Nanobody design against a CesT family Tir chaperone protein

A leucine in a loop of the target lies at the middle of this site, beside a strand with an open backbone edge and a hydrophobic patch between sheet and helices. The target is a Tir chaperone (CesT) family protein from Comamonadaceae, possibly a single domain of it, and the binder is a 121-residue nanobody. All structures and outcomes here were computed with a model, and none was measured.

Target sequence: MRQLEQVLAEFGRDIGLQGLEPGASGDVQLRLASGALLGASMQGEEVVLHYAEPVQFDTARLVFKGMQRVAQSETAADPVQIGWRQTAQGEWLVAGTRLPLERLNAREVHRLGGHLQTWLAQLR

Starting nanobody: QVQLVESGGGLVQAGGSLRLSCAASGFTVSSNSMHWYRQAPGKEREWVAAIKGGDGSTHYADSVKGRFTISRDNAKNTVYLQMNSLKPEDTAVYYCNVDVGRGGSFPTDYWGQGTQVTVSA

Predicted structure:
């Protein structure tokens, strides 16, 4: 928890939001100007970073295409998992990656967040 | 969750007063520049007031100077807009906003859902 707090505070400063902190459950989610969501969740000694984009149509095709890409990426350095989620705000295409908390720093949040963003963009 | 929640709106007669609140979570209000905007039906969103992070200096649109006061309570992580001498032209949905700089690859833009203020003649 303390390391996650320090990482989020530093990442927040990098994006201009001072005092960014995790919730009580060790999670955080930011809404980006694009409408996408960038977030982090603690799962034991690991952190899951996720990037979610709203989907207006064609969700099943995009998820299927993503699953095909995941299956073809056996040697990827930063493996991505893809999924779909429905919320009160609509449907979302979600990409996630996990890493040990001890490897997390603000630079990695920037890098992996960009990785997930690019990964989803390439499905379209 | 990073969130802003406005409250305190309502119906008031011209010349009356209201105080709006903006409760923030997920970040520190006193370290960020906080703004109020308003949007009347069919019009573009217009800036109303700001309180700067750090020193807390305040700034106002000409249309509200002398009538509105922006303030914050750091212990409650909340921003306020005291609106006095209200006029029918102040009728609008009022939005709280944190002014987020453009760092890294992830531009952010945080607004609350708004609170309605209606000023009757």
């Amino acid at each position: 928890m303390r390391q996650l707090e320090q990482v989020l505070a530093e990442f927040g400063r990098d994006i201009g939001l001072q005092g960014l902190e995790p919730g009580a459950s060790g999670d955080v989610q930011l809404r980006l100007a694009s409408g996408a969501l960038l977030g982090a969740s603690m799962q034991g000694e690991e952190v899951v970073l996720h990037y979610a984009e709203p989907v207006q149509f064609d969700t099943a095709r995009l998820v299927f295409k993503g699953m095909q890409r995941v299956a073809q990426s056996e040697t990827a350095a930063d493996p991505v998992q893809i999924g779909w989620r429905q919320t009160a705000q609509g449907e979302w295409l979600v990409a996630g990656t996990r890493l040990p908390l001890e490897r997390l720093n603000a630079r990695e949040v920037h890098r992996l967040g960009g990785h997930l963003q690019t990964w989803l963009a390439q499905l379209r | 969750q990073v969130q802003l929640v406005e409250s305190g709106g309502g119906l008031v007669q011209a010349g009356g007063s209201l105080r709006l609140s903006c409760a923030a979570s997920g970040f520190t209000v006193s370290s960020n520049s906080m703004h109020w905007y308003r949007q009347a039906p069919g019009k573009e969103r217009e800036w109303v007031a700001a309180i700067k992070g750090g020193d807390g200096s305040t700034h106002y649109a000409d249309s509200v100077k002398g009538r509105f006061t922006i303030s914050r309570d750091n212990a409650k992580n909340t921003v306020y807009l005291q609106m006095n001498s209200l006029k029918p032209e102040d009728t609008a949905v009022y939005y709280c906003n944190v002014d987020v700089g453009r760092g890294g690859s992830f531009p952010t833009d945080y607004w609350g859902q708004g609170t309605q203020v209606t000023v009757s003649a």

Residues are numbered sequentially along each chain, not by an antibody scheme. In the starting model, the binder's V2, F27, V98 and V100 surrounded target L17. CDR1 ran along the target loop from Q18 to E21, while CDR3 followed the strand from L30 to A33 and placed F106 in the hydrophobic patch. Each mutant was made from the best design so far and compared with it.

Mutant 1. N32Q lengthened a CDR1 side chain that rested against target Q18 and hydrogen bonded to its backbone. The mutant ranked lower and was dropped. The model could no longer place the binder with confidence. Glutamine keeps the amide but carries it one carbon farther out, which probably spoiled its reach to the target backbone.

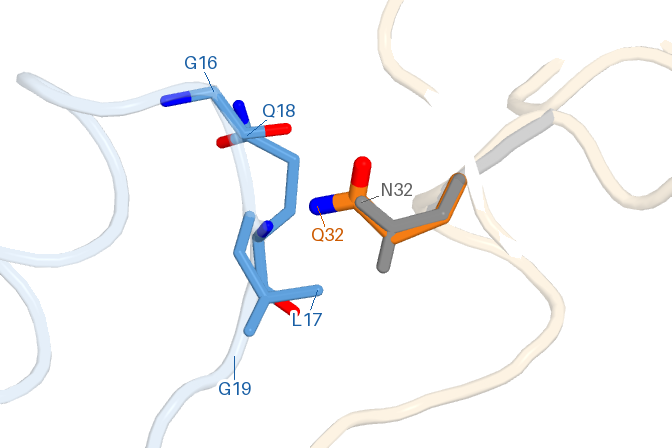
Binder change N32Q overlaid on the earlier pose near target G16, L17, Q18 and G19, with the old side chain gray, the new one orange and target residues blue. Only one of the repeated predictions is pictured each time, with dashes for its possible hydrogen bonds; the text follows the consensus of the predictions, so the two can differ.

Mutant 2. F27L/S31Y/P107V altered both binding loops. Binder F27 lay against target L17, S31 grazed Q18, and P107 made a backbone hydrogen bond with A33. Computed binding went down, and the starting design was kept. No reliable complex emerged. A smaller side chain at L17, a bulky one at Q18 and the loss of proline's rigidity could each have contributed.

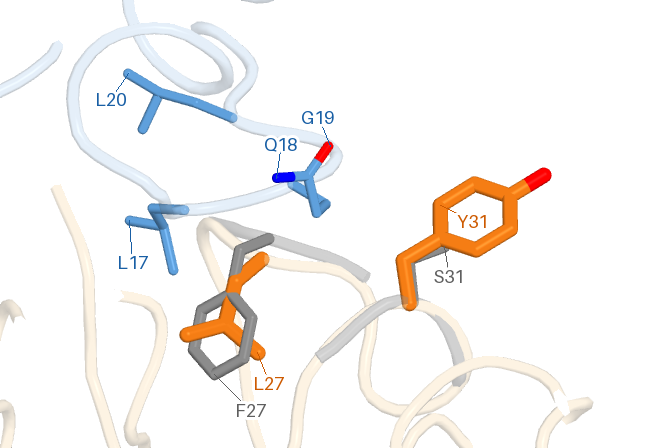
F27L and S31Y, superimposed on the earlier pose, with target L17, Q18, G19 and L20.

Mutant 3. G53A added a methyl group to a CDR2 residue with no lasting target contact. The ranking was essentially unchanged, so the change was not adopted. A53 also stayed clear of the target, which likely explains the indifference, although binder F106 lost its contact with target G114.

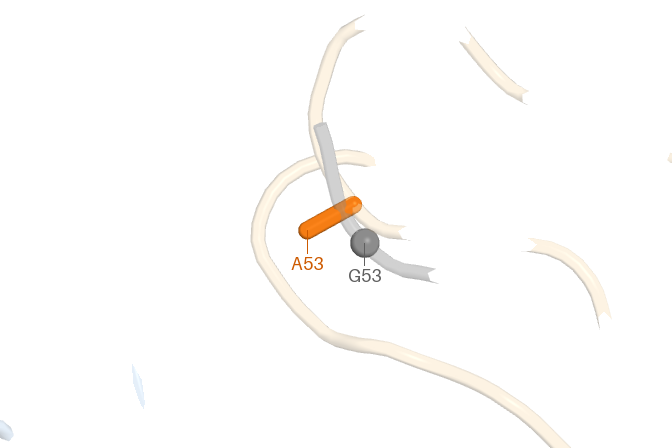
G53A, with no target residue near enough to be drawn.

Mutant 4. V98T replaced a methyl with a hydroxyl where the base of CDR3 met target L17. This was computed to be unfavorable and was discarded. The binder's position became uncertain. Since threonine and valine have nearly the same shape, the likely cost was placing a polar group against a leucine that cannot hydrogen bond to it.

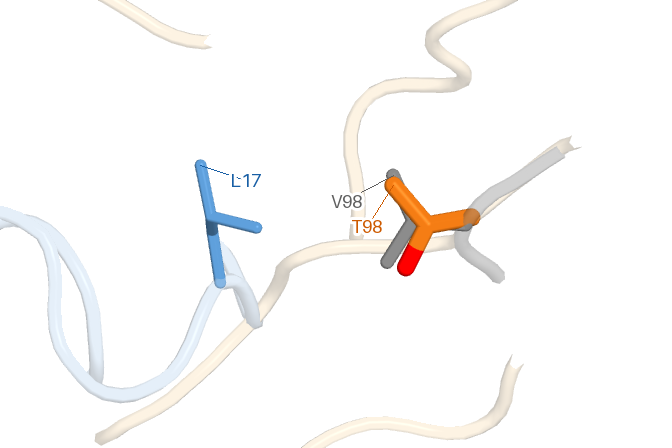
V98T beside target L17, overlaid on the earlier pose.

Mutant 5. F27L/G103A changed the binder's ring on target L17 and a CDR3 glycine that brushed D14 and I15. It scored below the starting design, which remained the best so far. The model did not settle on a binding mode. F27L had now appeared in two lower-ranked mutants, suggesting that the ring mattered, but neither tested it alone.

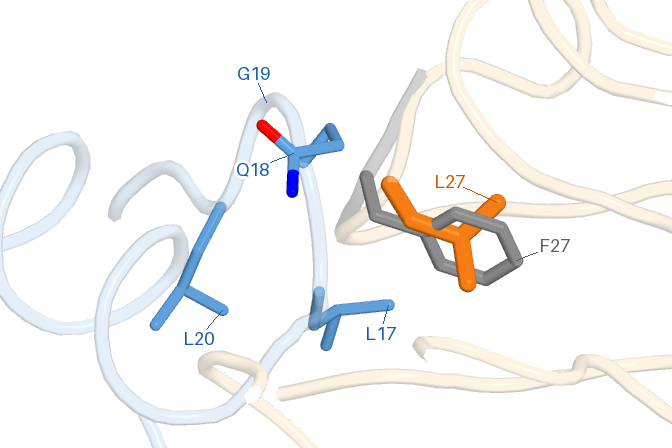
F27L placed on the earlier pose, with target L17, Q18, G19 and L20.

Mutant 6. Y110F removed the hydroxyl from a CDR3 tyrosine that lay on target L30 and R31 and hydrogen bonded to the R31 backbone. The mutant was predicted to bind more tightly and became the best design so far. F110 gave up the hydrogen bond and sat against L17 and L30, while binder F106 lost touch with G114. Without a hydroxyl to satisfy, the ring was presumably free to settle between the two leucines, a trade that seems to have outweighed the lost bond.

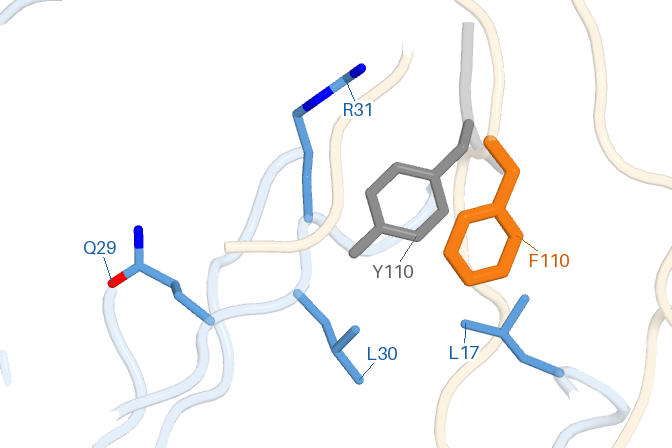
Y110F among target L17, Q29, L30 and R31.

Mutant 7. D109S removed a charge from CDR3. In the best design so far, binder D109 held target R31 through both a salt bridge and a backbone hydrogen bond. Computed binding went down, and D109 stayed. The complex was too uncertain to read contacts from. Serine can still make backbone bonds, so losing the charge pairing with arginine is the likelier cause.

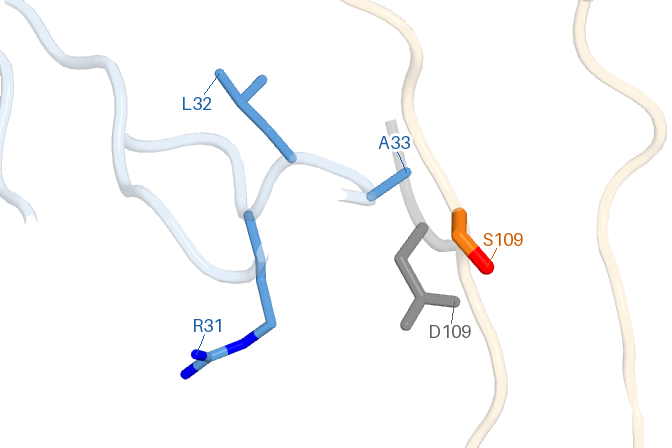
D109S next to target R31, L32 and A33.

Mutant 8. G26H/F27Y/F106L involved three contacting binder residues. G26 made a backbone hydrogen bond with target E21, F27 covered L17, and F106 nestled among F11, L32, L38, H110 and G113. The mutant ranked far lower and was set aside. It gave no dependable docking arrangement. Leucine may have underfilled the hydrophobic patch, but the two CDR1 changes could equally have been responsible.

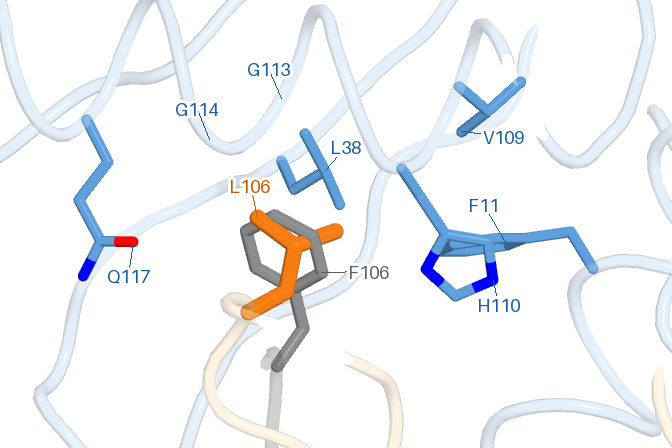
F106L with target F11, L38, V109, H110, G113, G114 and Q117.

Mutant 9. G26Q/S31A changed two CDR1 residues: G26, whose backbone bonded to target E21, and S31, which by now rested on Q18. This mutant scored far above the best design so far, and both changes were carried forward. Q26 kept the backbone bond and added hydrogen bonds to the backbones of E21 and D27. A31 still lay against Q18, and binder V2 left L17. The glutamine amide reaching unpaired target backbone is an appealing explanation, though its effect was not separated from that of S31A.

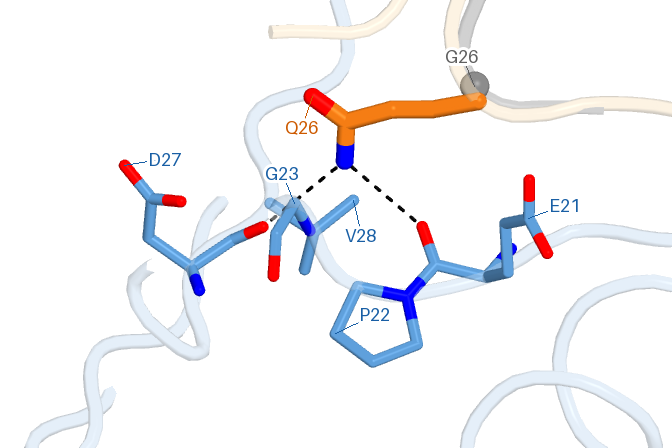
G26Q with target E21, P22, G23, D27 and V28.

Mutant 10. D99L/P107N/T108S lay wholly within CDR3. Binder D99 only skimmed target G16, P107 bonded to A33 through its backbone, and T108 made glancing contact with I15, R31, L32 and A33. The set was computed to be strongly unfavorable and was not kept. L99 found no consistent partner, N107 preserved the backbone bond, and S108 remained loosely in touch with the target. These small differences do not explain so large a drop; the loop's own shape may have suffered.

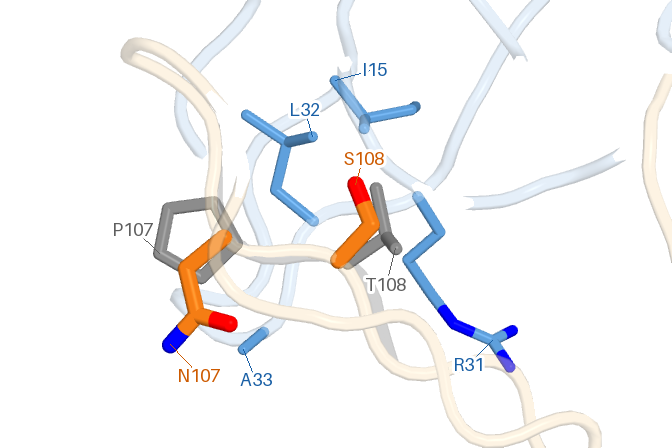
T108S and P107N near target I15, R31, L32 and A33.

Mutant 11. T108D/F110Y put a charge at binder position 108, in light contact with target I15 and R31 to A33, and restored the hydroxyl on the ring lying against L17 and L30. Computed binding fell sharply, so neither change was retained. Y110 returned to L30 and R31 with its old hydrogen bond, and D108 only grazed A33. Binder F106 also lost L32, and P107 lost its bond to A33. Reversing mutant 6 probably cost something, and a carboxylate near hydrophobic side chains may have pushed this stretch of CDR3 away.

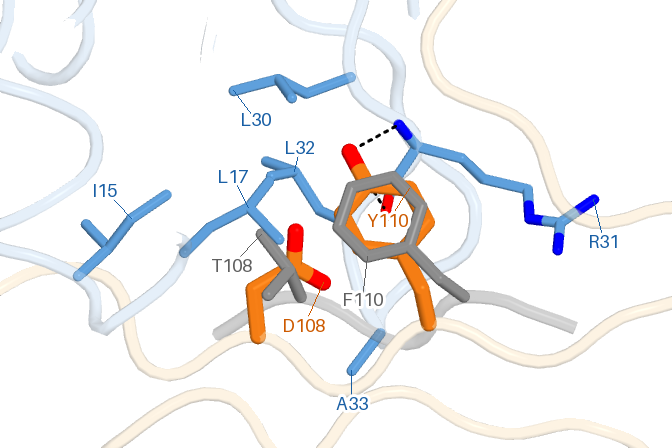
F110Y and T108D with target I15, L17, L30, R31, L32 and A33.

Mutant 12. V100T/T108L/F110M changed three CDR3 side chains around target L17. V100 sat on G16 and L17, T108 was still only loosely engaged, and F110 touched L17 and L30. The mutant ranked higher and took over as the best design so far, with all three changes. T100 kept the valine's contacts, L108 fitted against I15, L17 and L30, and M110 touched L17. Elsewhere, binder V2 gained Q29, V98 loosened from L17 and F106 lost target H110. Leucine plausibly filled hydrophobic space that threonine had left open, perhaps with room made by the flexible methionine, but no change was tested alone here.

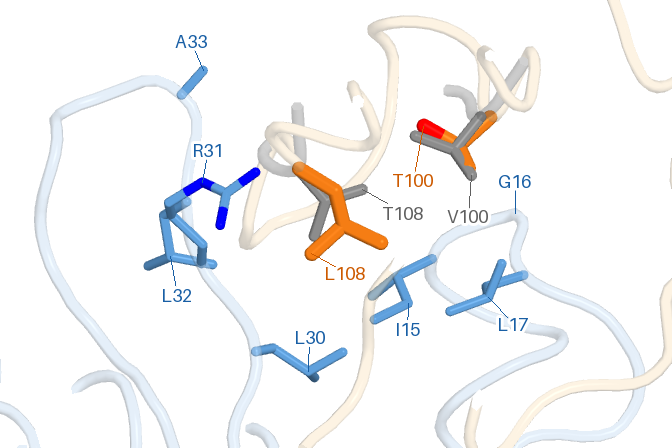
T108L and V100T with target I15, G16, L17, L30, R31, L32 and A33.

Mutant 13. F27G/V98I/P107G changed binder F27 on target L17, V98 at the fringe of the same leucine, and P107 opposite A33. It was predicted to bind much more weakly and was abandoned. G27 merely brushed L17 to G19, and binder V2 lost both its backbone bond to Q29 and its packing on Q29 and L30. I98 did reach L17, Q26 gained L20, and G107 kept the A33 bond. Removing the ring may have left a gap that unsettled the neighbouring N-terminus, and two new glycines probably loosened the loops.

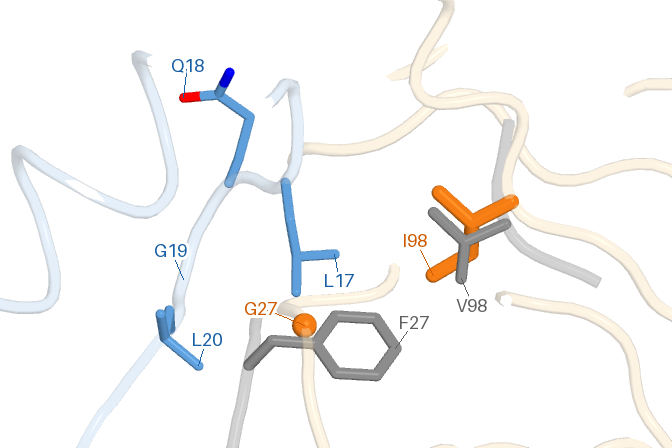
F27G and V98I with target L17, Q18, G19 and L20.

Mutant 14. F27P/G104F replaced the binder's ring on target L17 with proline and put a ring on a CDR3 glycine that had no regular target contact. The result scored far below the best design so far, which stood. No trustworthy pose was found. Proline both removes the aromatic surface and constrains the CDR1 backbone, a plausible cause, although G104F may share the blame.

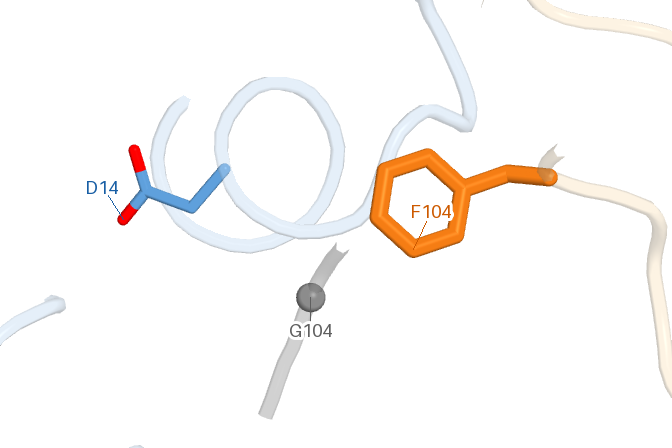
G104F near target D14, superimposed on the earlier pose.

Mutant 15. L108F enlarged the binder side chain lodged against target I15, L17 and L30. The mutant ranked lower, and leucine was kept. F108 held I15 and L17 but exchanged L30 for L32. Binder M110 lost L17, while V98 regained it. The space apparently suited a branched aliphatic group better than a rigid ring, which may have crowded the methionine.

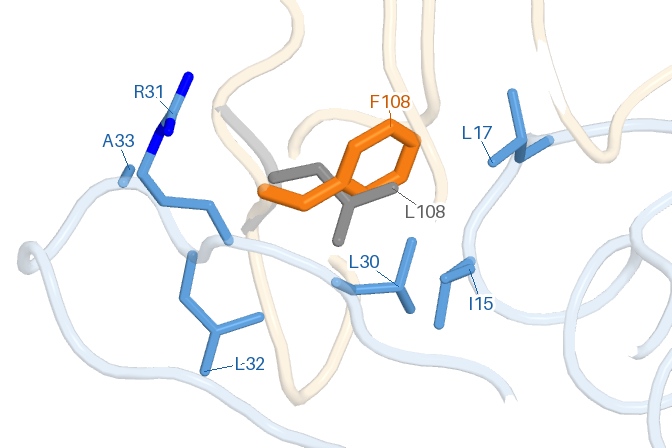
L108F with target I15, L17, L30, R31, L32 and A33.

Mutant 16. N32S/F106M changed the binder's hydrogen bond partner for the target Q18 backbone and the ring set among F11, L32, L38 and G113. Computed binding went down, and both changes were rejected. S32 lost the bond and hardly reached Q18. M106 stayed in the patch, swapping G113 for I15. Binder T100 lost L17 and L108 lost L30, though V98 touched L17 again. Together with mutant 1, this suggests that asparagine has the appropriate length at position 32, but the methionine's share is unknown.

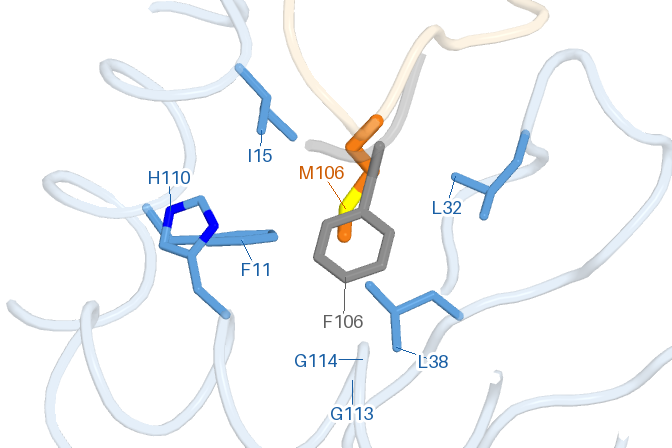
F106M with target F11, I15, L32, L38, H110, G113 and G114.

Mutant 17. G104L gave a side chain to a CDR3 residue that made no persistent contact. It scored about level with the best design so far and was not taken up. L104 reached target I15, binder V98 regained L17, and D109 added a hydrogen bond to R31. However, T100 and M110 both lost L17, and V2 lost its packing on Q29. The gains and losses may simply have cancelled.

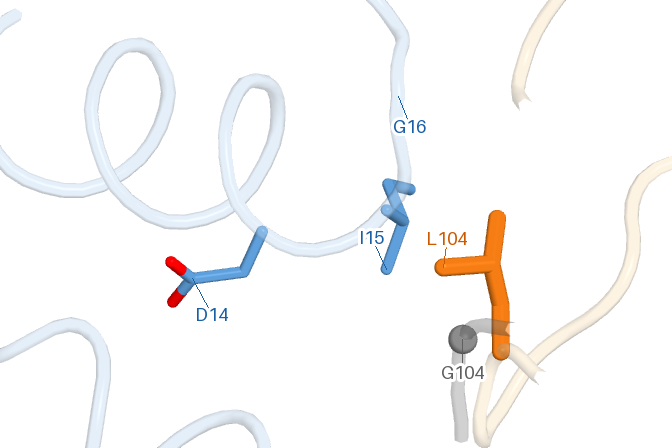
G104L beside target D14, I15 and G16.

Mutant 18. T100V restored the original valine where binder T100 lay on target G16 and L17. Computed binding hardly moved, so threonine stayed. V100 made the same contacts, and V98 touched L17 again. This position seemed to accept either polarity in a side chain of this shape, which implies that the gain in mutant 12 came from T108L, F110M or both.

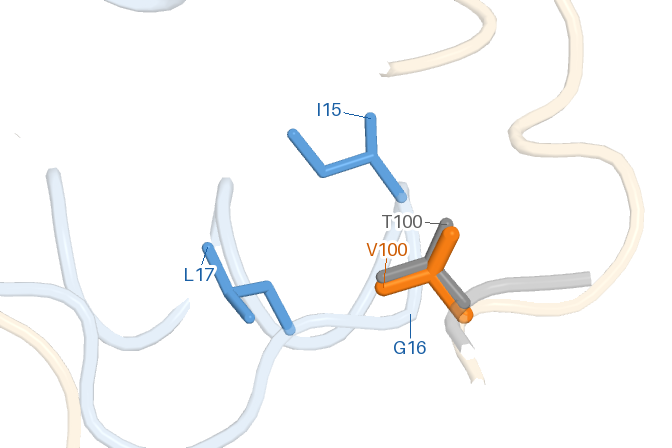
T100V with target I15, G16 and L17.

The best design overall was mutant 12, which differed from the start by G26Q/S31A/V100T/T108L/Y110M. It ranked far higher than the starting nanobody, and its interface was predicted with confidence.

Final nanobody: QVQLVESGGGLVQAGGSLRLSCAASQFTVSANSMHWYRQAPGKEREWVAAIKGGDGSTHYADSVKGRFTISRDNAKNTVYLQMNSLKPEDTAVYYCNVDTGRGGSFPLDMWGQGTQVTVSA

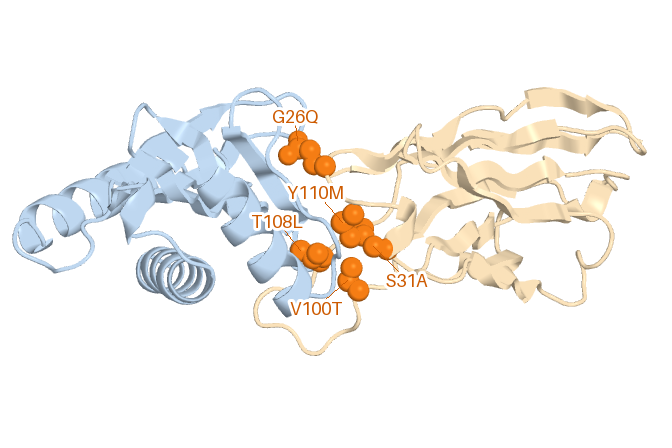
The whole final complex, with the target pale blue, the binder pale orange and side chains that differ from the start as orange spheres.

For this target, the predictions favor a largely nonpolar cover over L17 and its neighbours I15 and L30. On the binder, that meant valine rather than threonine at 98, leucine rather than phenylalanine at 108, and phenylalanine or methionine rather than tyrosine at 110, while position 100 took valine or threonine. Phenylalanine at 27 on target L17, and at 106 in the patch formed by F11, L32 and L38, also looked worth keeping. Every mutant that replaced either ranked lower, although each carried other changes.

Around that core, the predictions favor polar groups matched to specific partners: binder N32 for the target Q18 backbone, Q26 (introduced together with A31) for the E21 and D27 backbones, and D109 for the charge of R31. Backbone bonds from binder V2, T28, P107 and D109 completed the edges, and P107 was never replaced without a drop, again only in combinations. The predictions argue against changing the length of N32, removing the charge at 109, or putting polar groups at 98 and probably 108. Adding alanine at 53 or leucine at 104 brought no computed benefit.